The binder, a nanobody, covers a patch of beta strands, along with an adjoining loop and bit of helix, on the UPF0201 protein CSUB_C1074 from Caldiarchaeum subterraneum. This surface mixes nonpolar side chains with exposed backbone and polar groups.

The target sequence is: MNLSATVTAPVNFTEDEEKVAKALLNIFPKAVLIQKGDGKVVAHVEGTAGFEKLRMIIRSRRIRNTVRALLNKGLRDNTVTFYLNKQAASVGKVSFFEEGEVMALGPITVVVETDEPKKFIEWLTE

The starting binder is: DVQLQESGGGLVQAGGSLRLSCAASGSVSSFDNMGWWRQAPGKEREFVARISNDGDTELADSVKGRFTISIDSAENTLALQMNRLKPEDTAVYYCFAFSARPYWGQGTQVTVSS

This is the structural model for those sequences.
Amino acid sequence: MNLSATVTAPVNFTEDEEKVAKALLNIFPKAVLIQKGDGKVVAHVEGTAGFEKLRMIIRSRRIRNTVRALLNKGLRDNTVTFYLNKQAASVGKVSFFEEGEVMALGPITVVVETDEPKKFIEWLTE
Amino acid sequence: DVQLQESGGGLVQAGGSLRLSCAASGSVSSFDNMGWWRQAPGKEREFVARISNDGDTELADSVKGRFTISIDSAENTLALQMNRLKPEDTAVYYCFAFSARPYWGQGTQVTVSS
Repeated sequence: MNLSATVTAPVNFTEDEEKVAKALLNIFPKAVLIQKGDGKVVAHVEGTAGFEKLRMIIRSRRIRNTVRALLNKGLRDNTVTFYLNKQAASVGKVSFFEEGEVMALGPITVVVETDEPKKFIEWLTE
Repeated sequence: DVQLQESGGGLVQAGGSLRLSCAASGSVSSFDNMGWWRQAPGKEREFVARISNDGDTELADSVKGRFTISIDSAENTLALQMNRLKPEDTAVYYCFAFSARPYWGQGTQVTVSS
């Protein structure tokens, strides 16, 4: 399946840009940073290899069904959108937010593009 | 609506050189980031090189010292100079641009024969 994602996190004026970038890389260690500046960090994630760490964390926390439901709610056409807690990511943990939740420092926003979104969701939450 | 078009791919012997170009429908200087990714048969797409709008570059370890990424402002193109090509460089090469969202070209085939 064709699979990629854009991962974006805001950098508030009270935050260290390099620490925000590290938070992204803790969850997506194979991501390529494509932008730092203008109050954000952006990374590109490519292929199933780019999601292996996230998949392992979801499995180890026994949250597969909850994540599956949330990812399906974020499915529109060939995109799947979900949101991660930036503070949890800074210590290598995964905590999901629902769309529209108020977050003091803003979320890590993950926009997945794939030609097989249902297969991606099943694979990620397996 | 951004359109990217690669050119310059082809067949070359190992040790040879190729120069890829990517034309954009808008100004190449308007993107926050541009780059090249490649996909070999049976593999996932992998990073090759990127250049940011402030001129910073990064190359994958496998191509450092052999490939150079640049923007040609006069021609309004992104370029990838590929030297000392190896058979493992054989892939479809995709132009990539980012401005608010990612944009991809359709790809150009590079084949390096032994």

Residues are numbered sequentially along each chain, not by an antibody scheme. Structures and outcomes alike are computed rather than measured, with shifts in binding reflecting how a model rates each variant's predicted interface.

At the start, the binder's N33 and R50 hydrogen bond to the backbone of target I34 and L33, respectively, while its F96 and F98 rest against target I34. The binder's framework covers target V32, H44 and the stretch from E46 to A49. Each step changes the binder, working from the running best.

What happens with F to W at position 96 and P to Y at position 102?

The pair is expected to hurt binding greatly. Both sit in CDR3, where F96 rests on target I34 and P102 only grazes target T6 and E113. The variant has no reliable placement on the target. Two larger side chains may crowd the interface, but neither can be blamed alone. The starting design remains the running best.

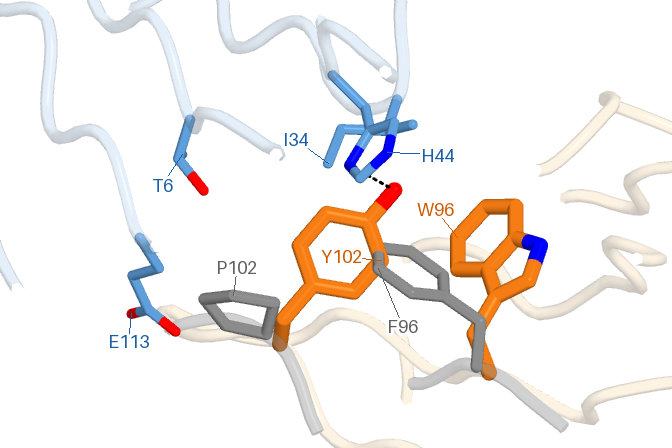
F to W at position 96 and P to Y at position 102, with old side chains in gray, new ones in orange, and target T6, I34, H44 and E113 in blue. Throughout, dashed lines are the polar contacts of just the one model drawn; the text follows the consensus of the predictions, so the two can differ.

What does D to I at position 32 do?

It is expected to help, and it enters the running best. In CDR1, D32 lies against target Q35 but also near target D38, another negative charge. Isoleucine keeps the Q35 contact without the charge, so relief of repulsion is a plausible reason. Elsewhere, binder F96 gains a contact with target H44.

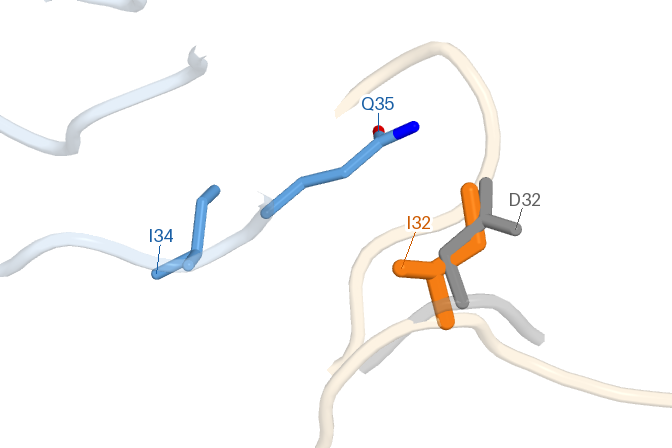
D to I at position 32, beside target I34 and Q35.

How does the binder fare with R to F at position 50 and F to L at position 98?

Together they are expected to hurt badly, and neither is kept. R50, in CDR2, donates a hydrogen bond to the backbone of target L33, and F98 lies across target T6, I34 and V42. No dependable complex emerges afterward. Phenylalanine cannot make that bond and leucine offers less surface than a ring, so either change could contribute.

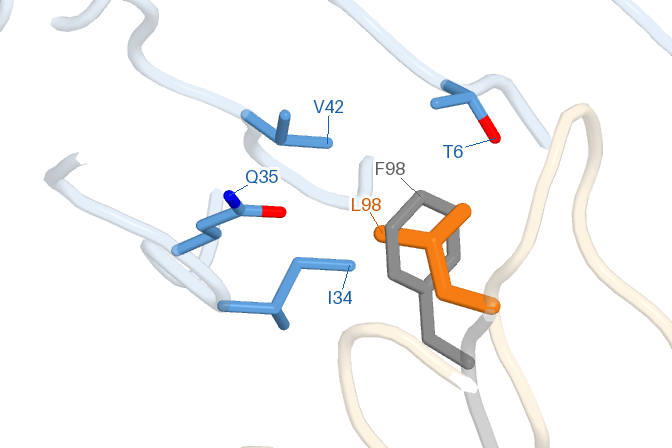
F to L at position 98, with target T6, I34, Q35 and V42.

What about N to D at position 33?

This is expected to hurt severely and is dropped. N33, in CDR1, touches target I34 and hydrogen bonds to its backbone, whereas the variant cannot be placed with confidence. Aspartate has nearly the same shape, but its side chain is charged and cannot donate a hydrogen bond, which probably suits this stretch of backbone poorly.

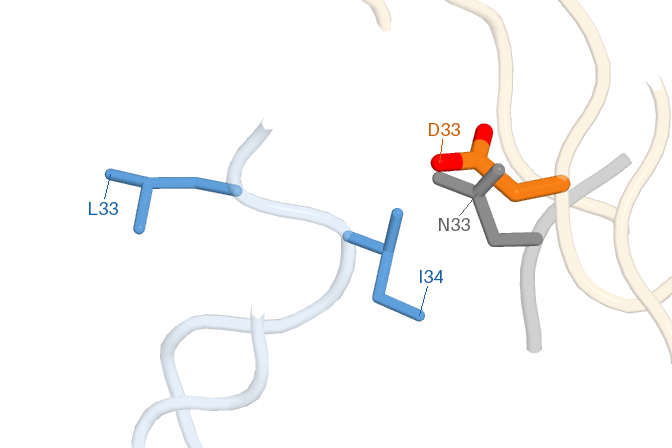
N to D at position 33, next to target L33 and I34.

What follows from F to N at position 96 with R to L at position 101?

The combination is expected to hurt a great deal, so the running best stands. F96 contacts target I34 and H44, while R101, also in CDR3, just brushes target E113. The variant's position is too uncertain to give new contacts. Losing the ring's nonpolar surface seems the likelier cause, though the step does not separate the two changes.

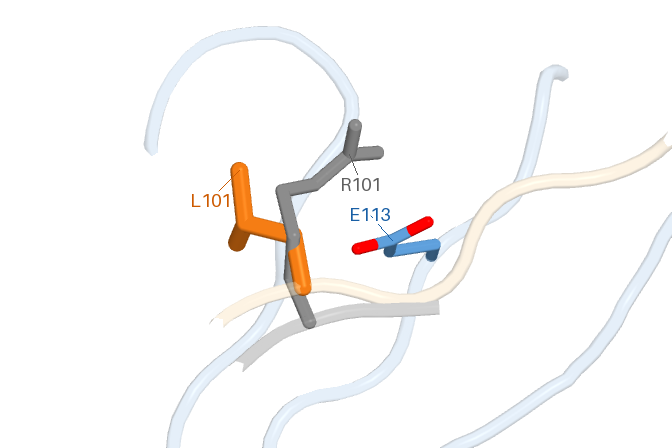
R to L at position 101 near target E113, with the variant laid onto the earlier design's pose.

How do N to Y at position 33 and R to H at position 101 play out?

They are expected to hurt heavily and are set aside. Beforehand, N33 bonds to the backbone of target I34 and R101 hardly reaches target E113; afterward, there is no trustworthy arrangement. Tyrosine may be too bulky so close to the target strand, but histidine could share the blame.

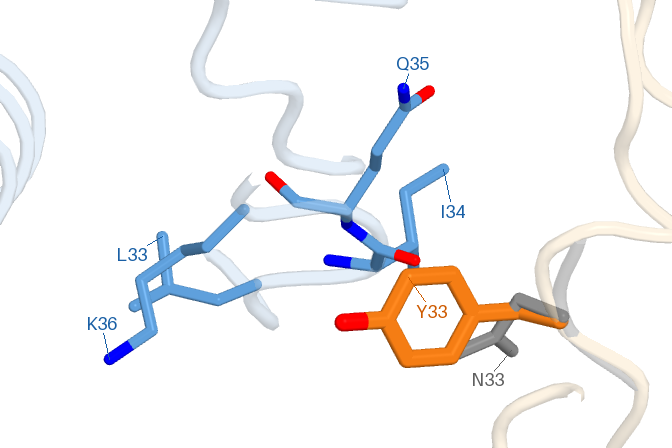
N to Y at position 33, overlaid on the earlier design's pose, with target L33, I34, Q35 and K36.

What comes of R to K at position 50 and F to Y at position 98?

This pair is expected to help, and both changes join the running best. Lysine preserves the bond to the backbone of target L33 and adds contact with target V32. Tyrosine stays on target I34 and V42 but leaves T6, and binder F96 loses its contact with target H44. Both changes conserve much of the old chemistry, and the mixed gains and losses do not show which supplies the benefit.

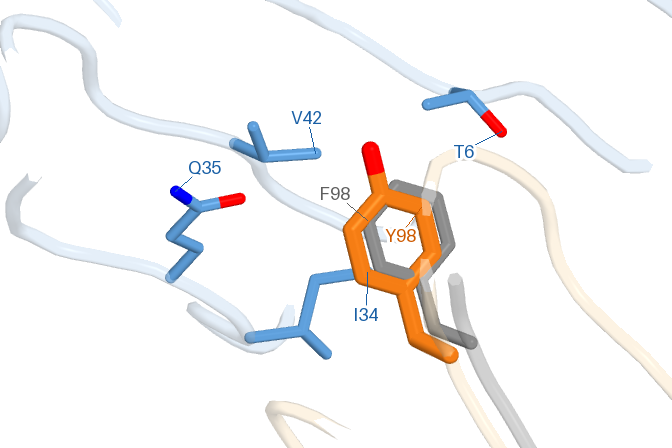
F to Y at position 98, among target T6, I34, Q35 and V42.

What is the effect of N to I at position 33 with Y to R at position 98?

These changes are expected to hurt sharply, and both are discarded. N33 bonds to the backbone of target I34, and Y98 covers target I34 and V42, but the variant finds no convincing fit. Isoleucine has no polar group for that bond, and arginine brings charge to a nonpolar patch, so either may be responsible.

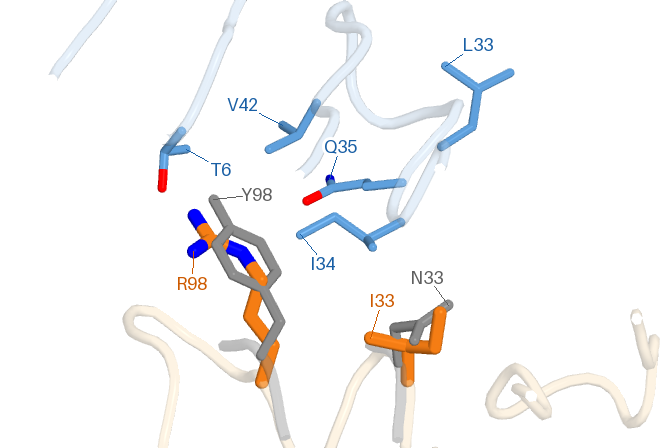
N to I at position 33 and Y to R at position 98, with target T6, L33, I34, Q35 and V42.

And F to A at position 96 with Y to N at position 98?

This step is expected to hurt greatly, leaving the running best as it is. Both rings lean on target I34, and Y98 also reaches target V42. With small side chains in their place, the binder has no reliable placement, perhaps because too little remains to cover those nonpolar residues.

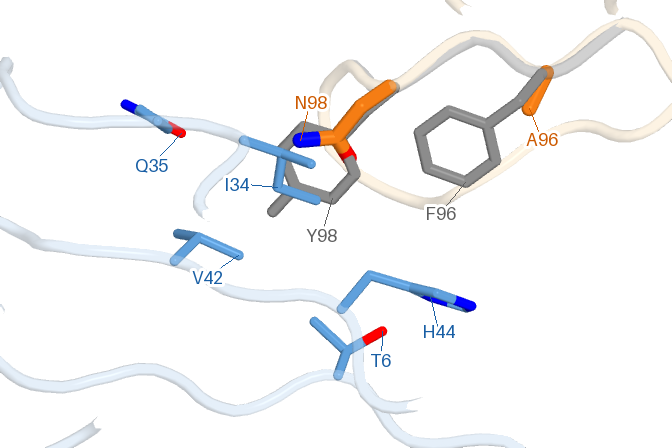
F to A at position 96 and Y to N at position 98, laid onto the earlier design's pose, with target I34, V42 and H44.

Where does K to I at position 50 lead?

It is expected to make little difference, and the running best keeps lysine. Isoleucine gives up the bond to the backbone of target L33, retains contact with target V32 and adds target I34. The extra nonpolar contact may offset the lost bond, which suggests that this bond is replaceable.

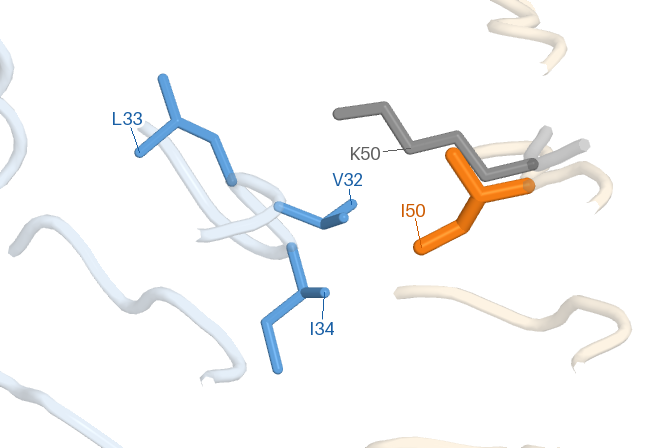
K to I at position 50, beside target V32, L33 and I34.

What happens with N to T at position 33 and P to K at position 102?

The two are expected to help and are carried forward. Threonine, like asparagine, touches target I34 and bonds to its backbone. Where proline only skims target T6, lysine lies against target T6 and H44 and hydrogen bonds to both, as well as to the backbone of target A5. Binder Y98 also gains contact and a hydrogen bond with target Q35, while binder W37 loses contact with target E46. The lysine's new bonds are an appealing explanation, but its share cannot be separated from threonine's.

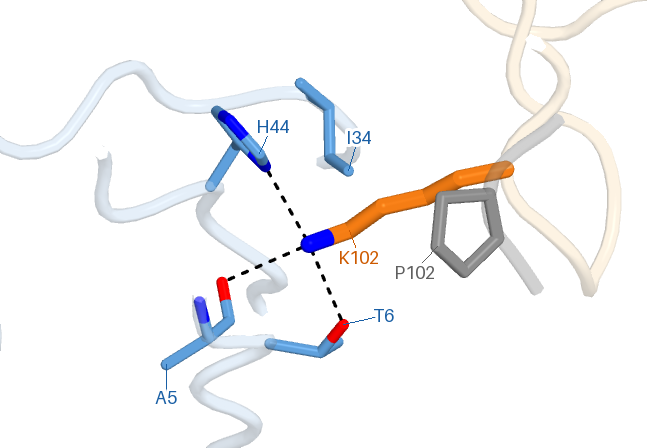
P to K at position 102, with target A5, T6, I34 and H44.

What does Y to H at position 98 do?

It is expected to hurt badly, so tyrosine stays. Histidine still touches target I34 and bonds to target Q35, but it no longer lies against Q35 or target V42. Binder K102 gains contact with target I34 yet loses its bond to target A5, and binder T33 and E44 lose packing against target I34 and T48, respectively. The smaller, more polar ring probably fills this site less well.

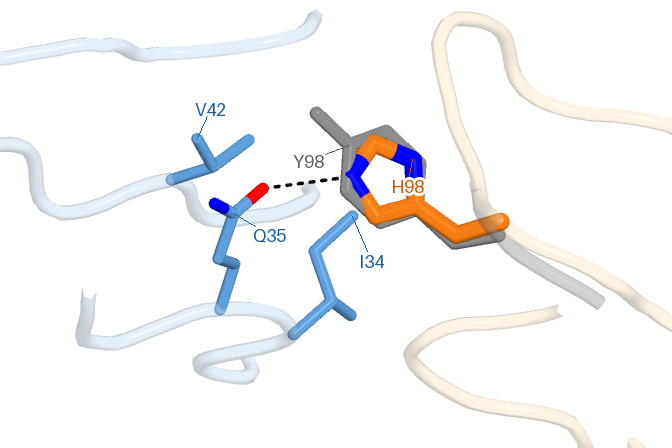
Y to H at position 98, facing target I34, Q35 and V42.

How about K to Y at position 102?

This change is expected to hurt severely and is not kept. Tyrosine maintains contact with target T6 and H44, still bonds to H44 and adds target I34, but the bonds to target A5 and T6 disappear. Binder F96 also leaves target I34 and binder Y98 loses its bond to target Q35, although binder W37 regains target E46. Added ring surface seems a poor substitute for lysine's hydrogen bonds, and it may displace neighbors.

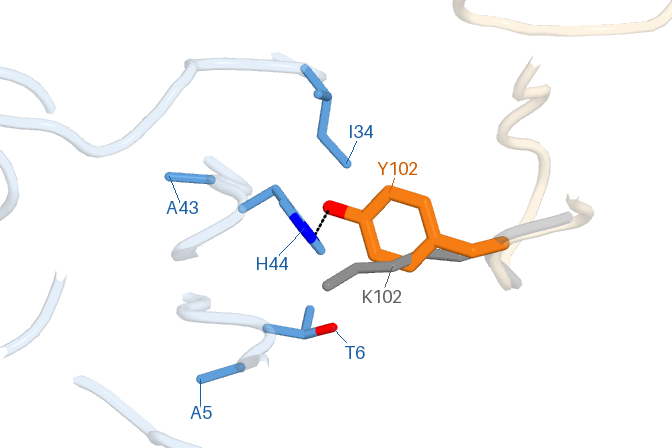
K to Y at position 102, with target A5, T6, I34, A43 and H44.

What comes of F to E at position 96 and Y to Q at position 98?

Together they are expected to hurt a great deal, and the running best is unchanged. F96 rests on target I34, while Y98 spans target I34, Q35 and V42 and bonds to Q35. No dependable complex is predicted for the variant. A charged side chain and a polar one are probably poor partners for this largely nonpolar spot.

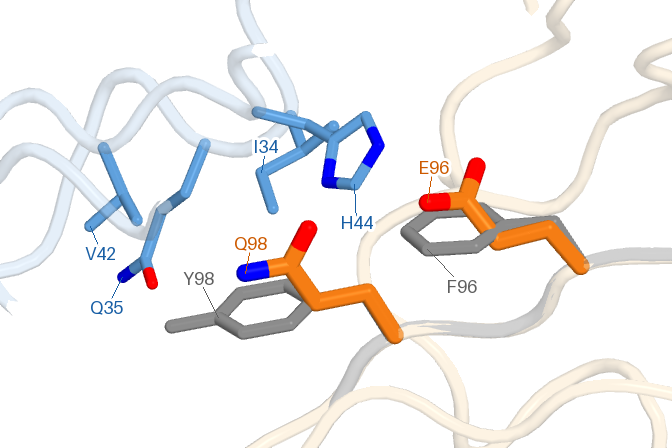
F to E at position 96 and Y to Q at position 98, overlaid on the earlier design's pose, with target I34, Q35, V42 and H44.

How does the binder fare with T to S at position 33 and Y to W at position 98?

The pair is expected to hurt heavily and is dropped. Serine keeps the backbone bond to target I34 but, lacking threonine's methyl group, no longer nestles against that residue. Tryptophan keeps target I34, V42 and the bond to Q35, while trading packing against Q35 for target T6. Binder K102 loses its hold on target A5 and T6, instead bonding to target S4 and forming a salt bridge with target E113, and binder W37 regains target E46. Either the missing methyl or the shifted lysine could account for the harm.

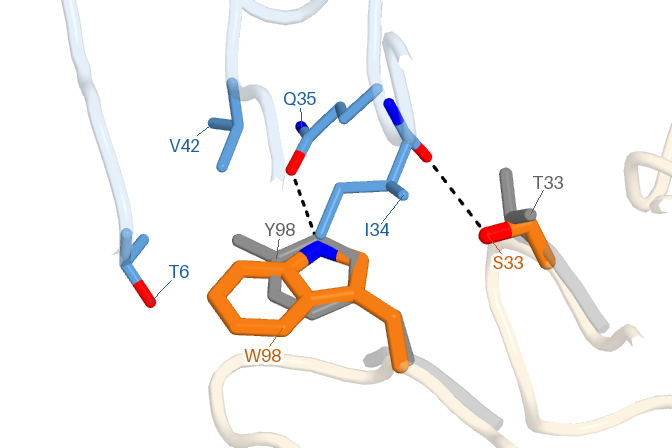
T to S at position 33 and Y to W at position 98, with target T6, I34, Q35 and V42.

What is the effect of T to W at position 33?

It is expected to hurt greatly, so threonine remains. Tryptophan, like threonine, touches target I34 and bonds to its backbone, so the contacts do not explain the result. Its bulk may be hard to accommodate.

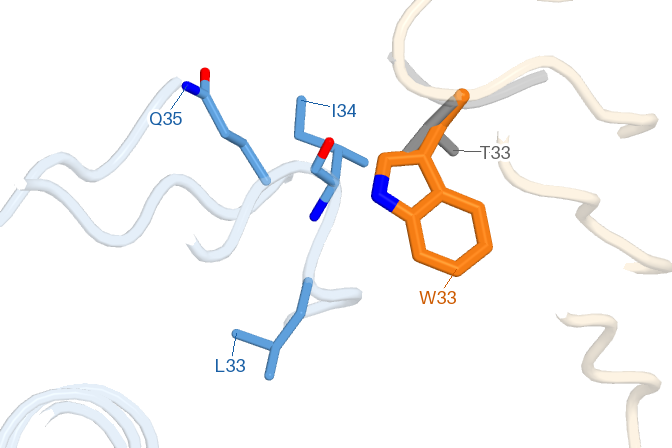
T to W at position 33, next to target L33, I34 and Q35.

Which design is the overall best?

It carries D to I at position 32, N to T at position 33, R to K at position 50, F to Y at position 98 and P to K at position 102. Together these changes are expected to help greatly relative to the start, and the interface is predicted with confidence.

Its sequence is: DVQLQESGGGLVQAGGSLRLSCAASGSVSSFITMGWWRQAPGKEREFVAKISNDGDTELADSVKGRFTISIDSAENTLALQMNRLKPEDTAVYYCFAYSARKYWGQGTQVTVSS

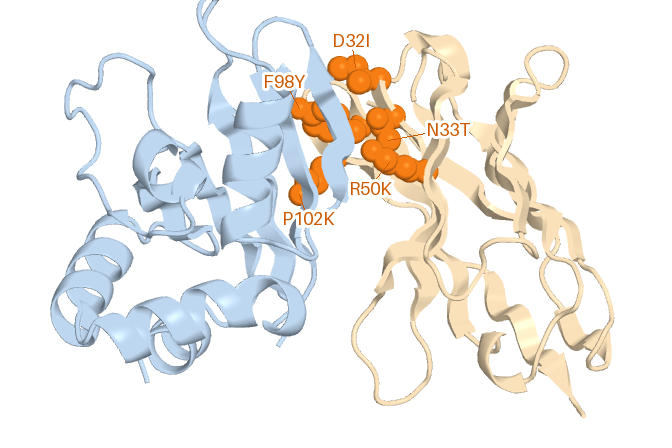
The whole final complex, with the target in pale blue, the binder in pale orange and side chains that differ from the start as orange spheres.

What does this target want from a binder?

The predictions favor aromatic cover over target I34 and V42, supplied by binder F96 and Y98, with the tyrosine also bonding to target Q35. The case for F96 is less direct, since it is never changed alone. They favor a compact, neutral hydrogen bond donor at binder position 33 that also touches target I34, and lysine at position 102, reaching target A5, T6 and H44. At binder position 32, uncharged isoleucine is preferred to aspartate near target D38, while position 50 accepts lysine or isoleucine against target V32.

The binder's framework, untested here, completes the modelled interface. Its W37, F47 and W104 cover target V32 and H44, its R45 forms a salt bridge with target E46, and its E44 bonds to target T48 and A49.

The predictions argue against aspartate or tryptophan at binder position 33, histidine at 98 and tyrosine at 102. On the weaker evidence of paired changes, they also argue against replacing the rings at 96 and 98 with small, polar or charged side chains, or enlarging them to tryptophan.